Researcher: The binder covers a mostly helical surface of a tetratricopeptide repeat protein from unclassified Acidobacteriota, where hydrophobic and aromatic side chains lie among charged ones.

The target is: MAIYERGLEALQRHDYEGAGNLFDSVLRQYPEEKELHERVRLYLNICQRQVKPRESSPQTVDERLYAATLAINGGQYDQAIAHLRLVRDEDPDNDHALYMLAVAHAQRDEHAEAVAHLERAIALNHENRALARNDPDLEPLRDDESFRAALEAPPLAPRSPHPRRPFKSRTAR

The starting design, a 63-residue minibinder, is: SSRPMTKEEAIEFIKELRSKGIPVLSFYFLEDGGPLIVKFERRYYVVKTKEELKELVKELYEQ

The predicted pose of the binder on its target:
Amino acid sequence: MAIYERGLEALQRHDYEGAGNLFDSVLRQYPEEKELHERVRLYLNICQRQVKPRESSPQTVDERLYAATLAINGGQYDQAIAHLRLVRDEDPDNDHALYMLAVAHAQRDEHAEAVAHLERAIALNHENRALARNDPDLEPLRDDESFRAALEAPPLAPRSPHPRRPFKSRTAR
Amino acid sequence: SSRPMTKEEAIEFIKELRSKGIPVLSFYFLEDGGPLIVKFERRYYVVKTKEELKELVKELYEQ
């Protein structure tokens, strides 16, 4: 039981290798606990998916997306961008890859790249605008004017001849 | 059962989670019948079965 609880604590810290090792120990040390084993195997599967499969070189779009997901979780934004650019080149309408590119570039303080990818992701799937509003990974962009503009719904301009948006104007808080 | 979630099962379950205030930002299937990627706040999670997703949510958001 103490080993199982340490496994849960490691899982909450995102230490998936450590959690997996602890959960493997539970299976070995408590071989007759059928209900515990069922739950532990669920956690082992979860842990394995967060670190595995690590291809030495991902070859397909799905393998690259998986590798990019793990790279973002680990703060390896350079690696994530490399994988995601290959996905974008092969599937330019993949709004998920474009959104992840926006996140990775934002975490690197590359605001122009981040906003450009986000705008494209929103154009492909408008739900990405609402997701971006609530995404703490895009917090570095919070004061960027282009980012704020990308999060505004496009105006319905039925008859406005000159929609006025003064350069460098700030919306009221 | 340890079969992969269908897209319909994932949509329904995530709708339920969101109605309970659990912050599911996005989800994406890698392929038909493949793993589901789910973003909770700042972190992506890879799951395959409904049981895996249920247990993950319980661990992350249990009182």

How do they meet?

Modeller: The binder's three strands lie across the target's L65, Y66, T69 and I72 and reach its loop around D135. The binder's second helix rests by the target's Y43 and I46. These structures, and every effect on binding, are a model's presumably reasonable estimates rather than measurements.

Researcher: What happens with Y28->M + V46->P in the binder?

Modeller: Predicted affinity increases, and this becomes the working design. In the first strand, M28 gives up tyrosine's hydrogen bond to the target's N94 but keeps L65 and H96 and adds M100, so a flexible nonpolar chain may suit that patch. In the third strand, P46 retains the target's Y66 while losing R49 and a backbone hydrogen bond to Q50. The binder also moves, and neither replacement can be credited alone.

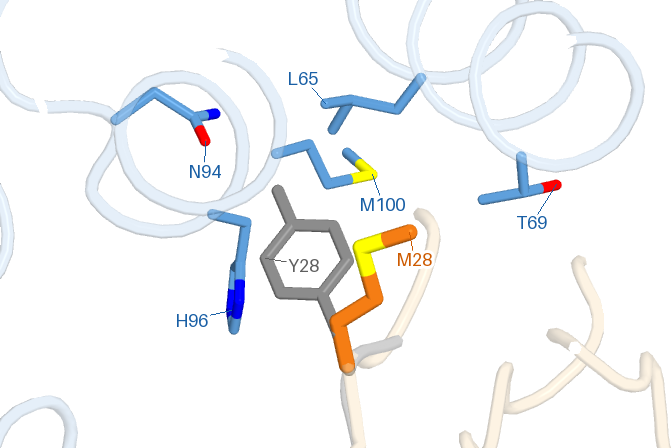
Y28->M by the target's L65, N94, H96 and M100, with the old side chain gray, the new one orange and target residues blue. Only one of the repeated predictions is pictured each time, with dashes for its possible hydrogen bonds; the discussion ignores those that don't recur across predictions.

Researcher: And G33->L + R43->I?

Modeller: The pair scores above the working design, and both are carried forward. Loop residue G33 has no lasting contact, whereas leucine lies against the target's D62, E63 and Y66. In the third strand, isoleucine trades arginine's contact with the target's N73 for L11 and H14. Extra nonpolar surface plausibly helps at either site.

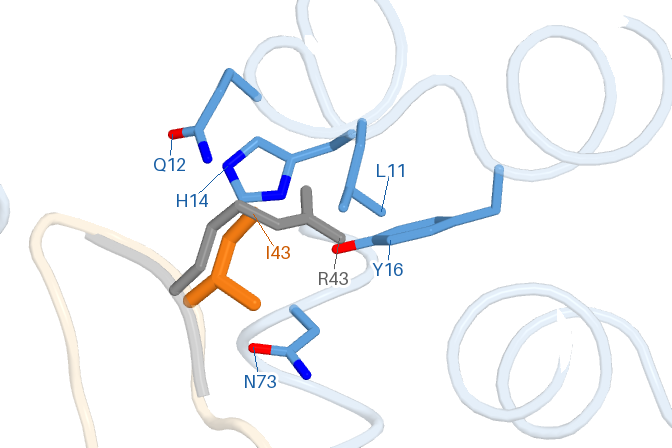
R43->I near the target's L11, H14 and N73, with the old binder overlaid on the new pose.

Researcher: How does L30->P + L33->K fare?

Modeller: Predicted affinity decreases sharply. Between them, the leucines cover the target's D62, E63, L65 and Y66; neither new residue keeps a stable contact. Proline may distort the first strand, and lysine finds no partner despite the acids nearby.

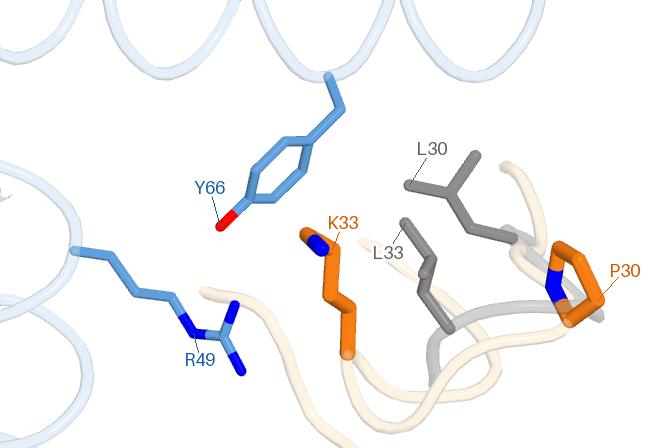
L30->P + L33->K by the target's R49 and Y66, with the old binder overlaid on the new pose.

Researcher: What about V24->I + E31->P?

Modeller: Predicted affinity is essentially unchanged, so neither is kept. Both are peripheral loop positions. V24 only grazes the target's L131 and isoleucine loses that touch, while residue 31 just brushes the target's D62 before and after.

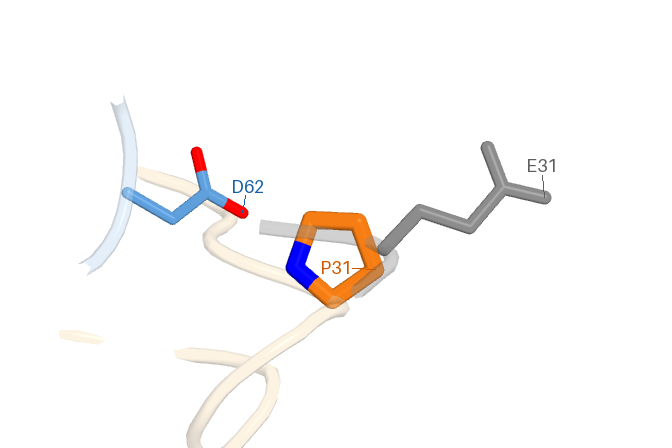
E31->P beside the target's D62.

Researcher: What does L30->A + L33->E do?

Modeller: It scores far below the working design. Alanine keeps the target's Y66 but no longer reaches D62 or L65. E33 also touches Y66 and forms a salt bridge with the target's R49, which apparently cannot make up for the lost leucine packing.

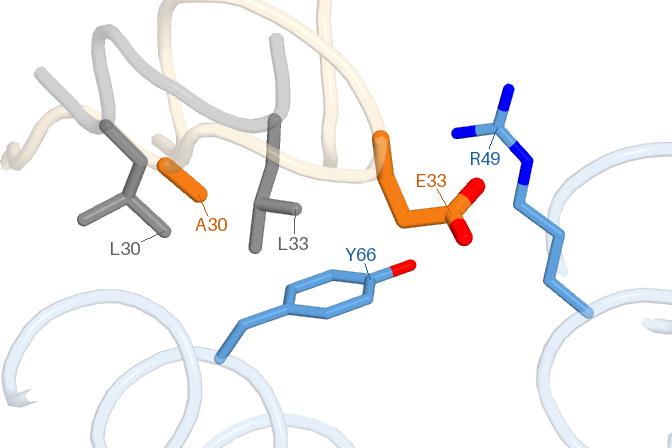
L30->A + L33->E near the target's R49 and Y66, with the old binder overlaid on the new pose.

Researcher: And E31->A + I37->K?

Modeller: There is a large decrease in predicted affinity, and the binder cannot be placed reliably. E31 contributes little contact, but I37, in the second strand, leans on the target's Y66. Putting a charge in that hydrophobic cluster is the likelier cause, though there are no trustworthy new contacts to confirm it.

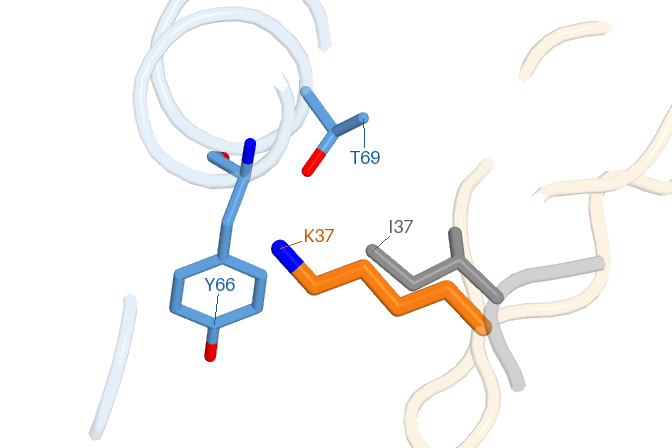
I37->K by the target's Y66 and T69, with the variant superimposed on the earlier pose.

Researcher: Where does K39->N + E55->M land?

Modeller: Far below the working design. The binder's K39, in the second strand, forms salt bridges with the target's D135 and D137, and its helical E55 pairs with the target's R39. Both neutral substitutes lose contact and the binder sits differently, suggesting that one or both charges anchor it.

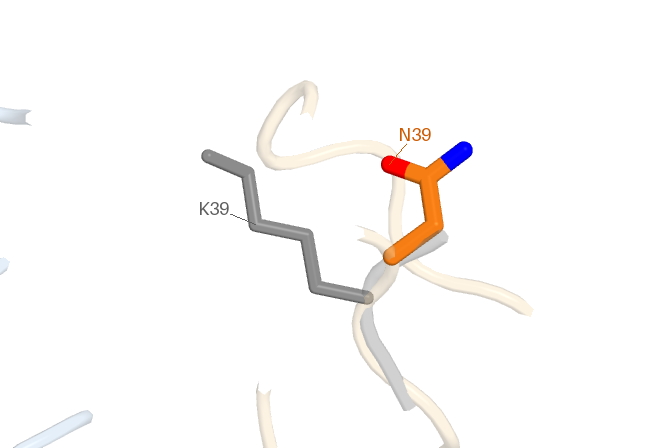
K39->N with the old binder overlaid on the new pose, where no target residue is near enough to draw.

Researcher: How about L25->I + K39->L?

Modeller: Predicted affinity decreases steeply, with no dependable placement. L25, in the first strand, normally rests against the target's N134 and D135. Isoleucine changes its shape, while leucine at 39 cannot pair with the target's aspartates. I suspect the missing charge, but it is not isolated.

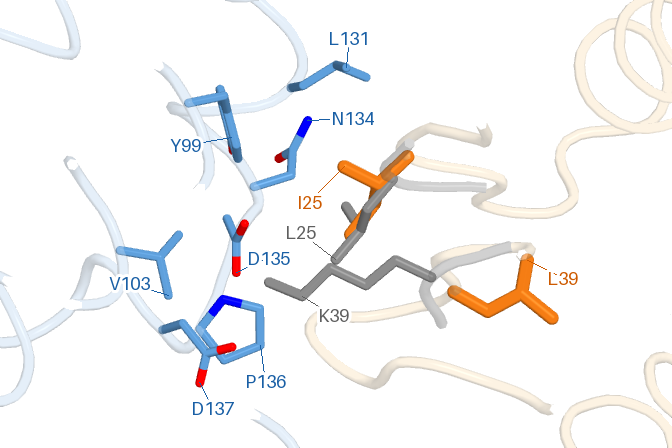
L25->I + K39->L near the target's N134, D135 and D137, with the variant superimposed on the earlier pose.

Researcher: What comes of R18->K + I43->V?

Modeller: It scores level with the working design and is not adopted. R18, in the first helix, only skims the target's L131, and lysine loses that contact. Valine sits more loosely than isoleucine by the target's L11 and H14, so a smaller nonpolar residue seems tolerable there.

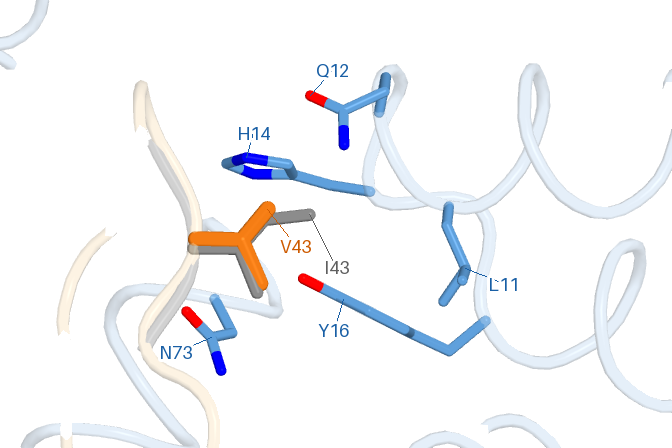
I43->V among the target's L11, H14, Y16 and N73.

Researcher: And L30->I + R42->P?

Modeller: Predicted affinity decreases greatly, and the binder's position becomes uncertain. Loop residue R42 normally hydrogen-bonds to the target's Q107, lies against P136 and forms a salt bridge with D137. Proline can supply neither polar interaction. Isoleucine may also fit the target's L65 and Y66 less well than L30 does.

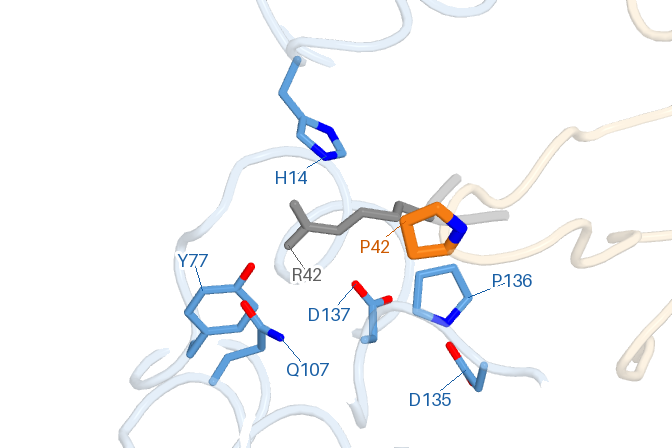
R42->P near the target's Q107, P136 and D137, with the variant superimposed on the earlier pose.

Researcher: What is the result of R42->K + Y44->P?

Modeller: It scores far below the working design, again without a reliable placement. Y44, in the third strand, covers the target's T69, I72 and M100, and its backbone hydrogen-bonds to N73. Proline removes the aromatic ring and may disrupt the strand. That could be enough, so whether lysine can stand in for R42 remains open.

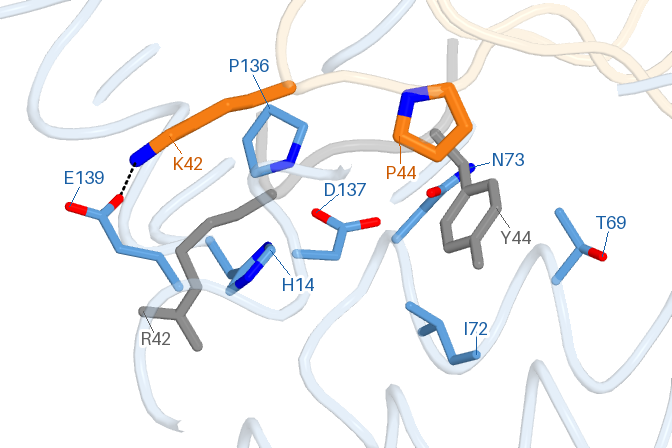
R42->K + Y44->P by the target's T69, I72, N73 and D137.

Researcher: How does K39->Y + E59->H compare?

Modeller: Predicted affinity decreases by a wide margin. Besides the K39 salt bridges, the binder loses what E59 provides from the second helix: a hydrogen bond to the target's Y4, a salt bridge with R39 and contact with L8 and Y43. Neither ring holds onto the target, and the binder adopts another pose. Charge matching again looks important.

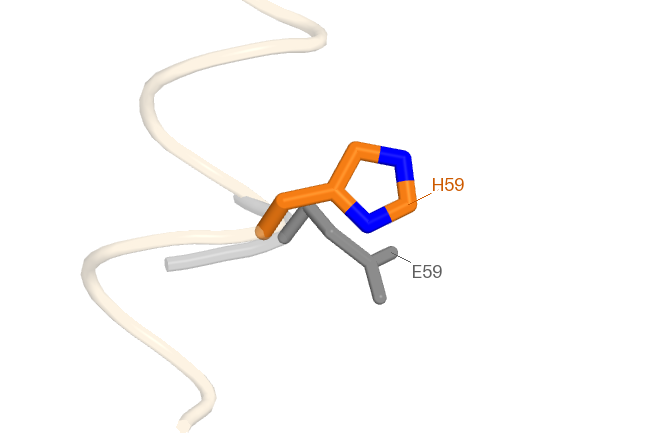
E59->H with the old binder overlaid on the new pose, where no target residue is within drawing range.

Researcher: And I43->W + Y44->Q?

Modeller: That scores far below the working design too. Tryptophan leaves the target's L11 and H14 for N73. Glutamine keeps T69 and the backbone bond to N73, but loses I72 and M100, and the binder slides. Excess bulk at 43, the missing ring at 44, or both could be responsible.

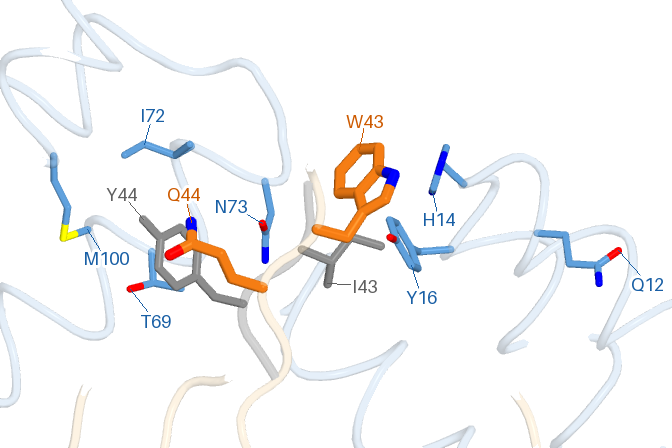
I43->W + Y44->Q near the target's H14, I72, N73 and M100.

Researcher: What does M28->Y + I43->E give?

Modeller: Predicted affinity decreases, though less drastically. The restored tyrosine touches the target's H96 and M100 but misses L65. Glutamate loses the target's L11, while meeting H14 and N73 and hydrogen-bonding to Y16. The new polar bond seems not to repay the nonpolar contacts lost.

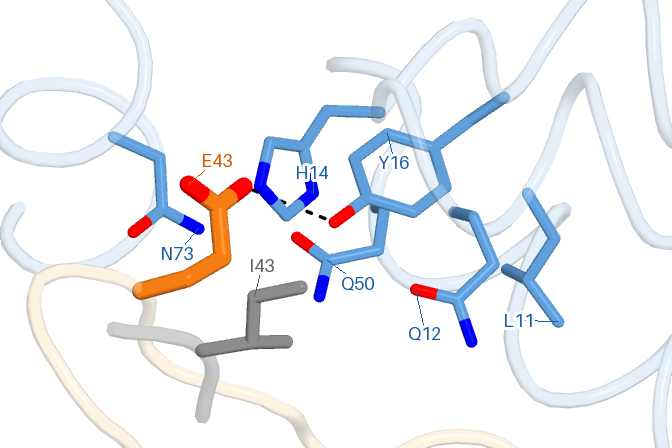
I43->E among the target's L11, H14, Y16 and N73.

Researcher: How about E31->P + D32->G?

Modeller: Predicted affinity increases, and both enter the working design. The binder's D32 sits against the target's D62, two negative charges together. Glycine removes that contact, and the backbone of the binder's L33 gains a hydrogen bond to the target's R49. P31 still only brushes D62 and brought no gain alongside V24->I, so relief of the repulsion at 32 is the likelier explanation.

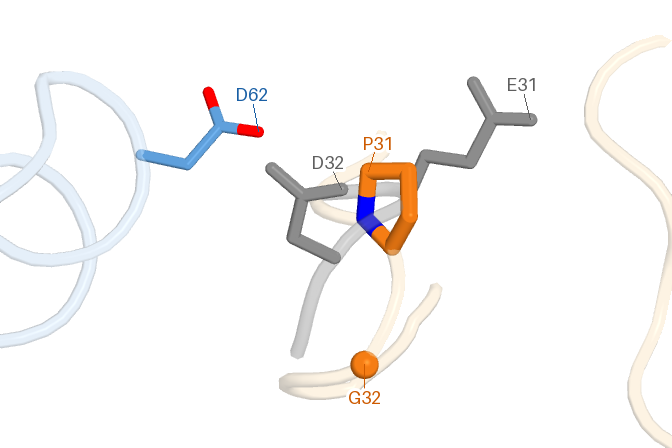
E31->P + D32->G beside the target's D62, with the old binder overlaid on the new pose.

Researcher: And G34->L + P46->I?

Modeller: The step scores far below the working design. In the second strand, leucine reaches the target's Y66, where glycine only grazes R49. The binder's I46 keeps proline's contact with R49 and adds Y66 and a backbone bond to R49. But the binder moves: its L30 loses Y66, and its L33 loses D62 and the bond to R49. The newcomers may crowd out the established leucines.

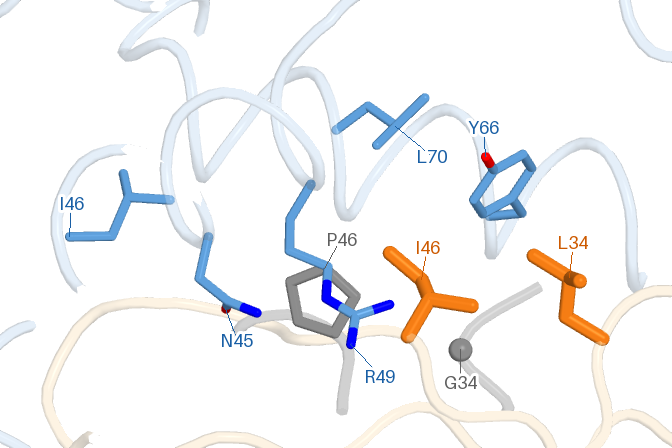
G34->L + P46->I near the target's I46, R49 and Y66.

Researcher: Which design comes out best overall?

Modeller: The one carrying Y28->M + E31->P + D32->G + G33->L + R43->I + V46->P. It scores far above the start, and its interface is predicted with confidence.

Its sequence is: SSRPMTKEEAIEFIKELRSKGIPVLSFMFLPGLGPLIVKFERIYYPVKTKEELKELVKELYEQ

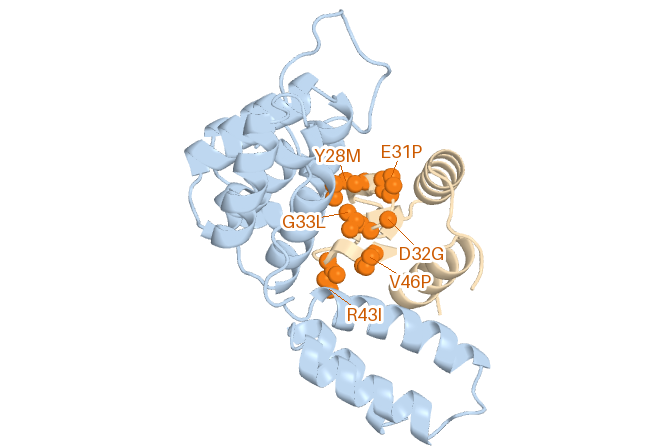
The final complex, with the target pale blue, the binder pale orange and side chains that differ from the start as orange spheres.

Researcher: So what does this target want from a binder?

Modeller: The predictions favor a nonpolar center with matched charges around it, though paired replacements leave individual contributions uncertain. The binder's M28, L30, L33 and I37 cover the target's patch around L65 and Y66, and aromatic Y44 covers T69, I72 and M100. A modest nonpolar residue at binder position 43 suits the target's H14, and L25 rests by its N134.

Around that center, they favor positive K39 and R42 facing the target's D135 and D137, and negative E55 and E59 facing its R39. They disfavor an acid at binder position 32 beside the target's D62, charges replacing L33 or I37, proline at 30, 42 or 44, and added bulk at 34 and 46 together.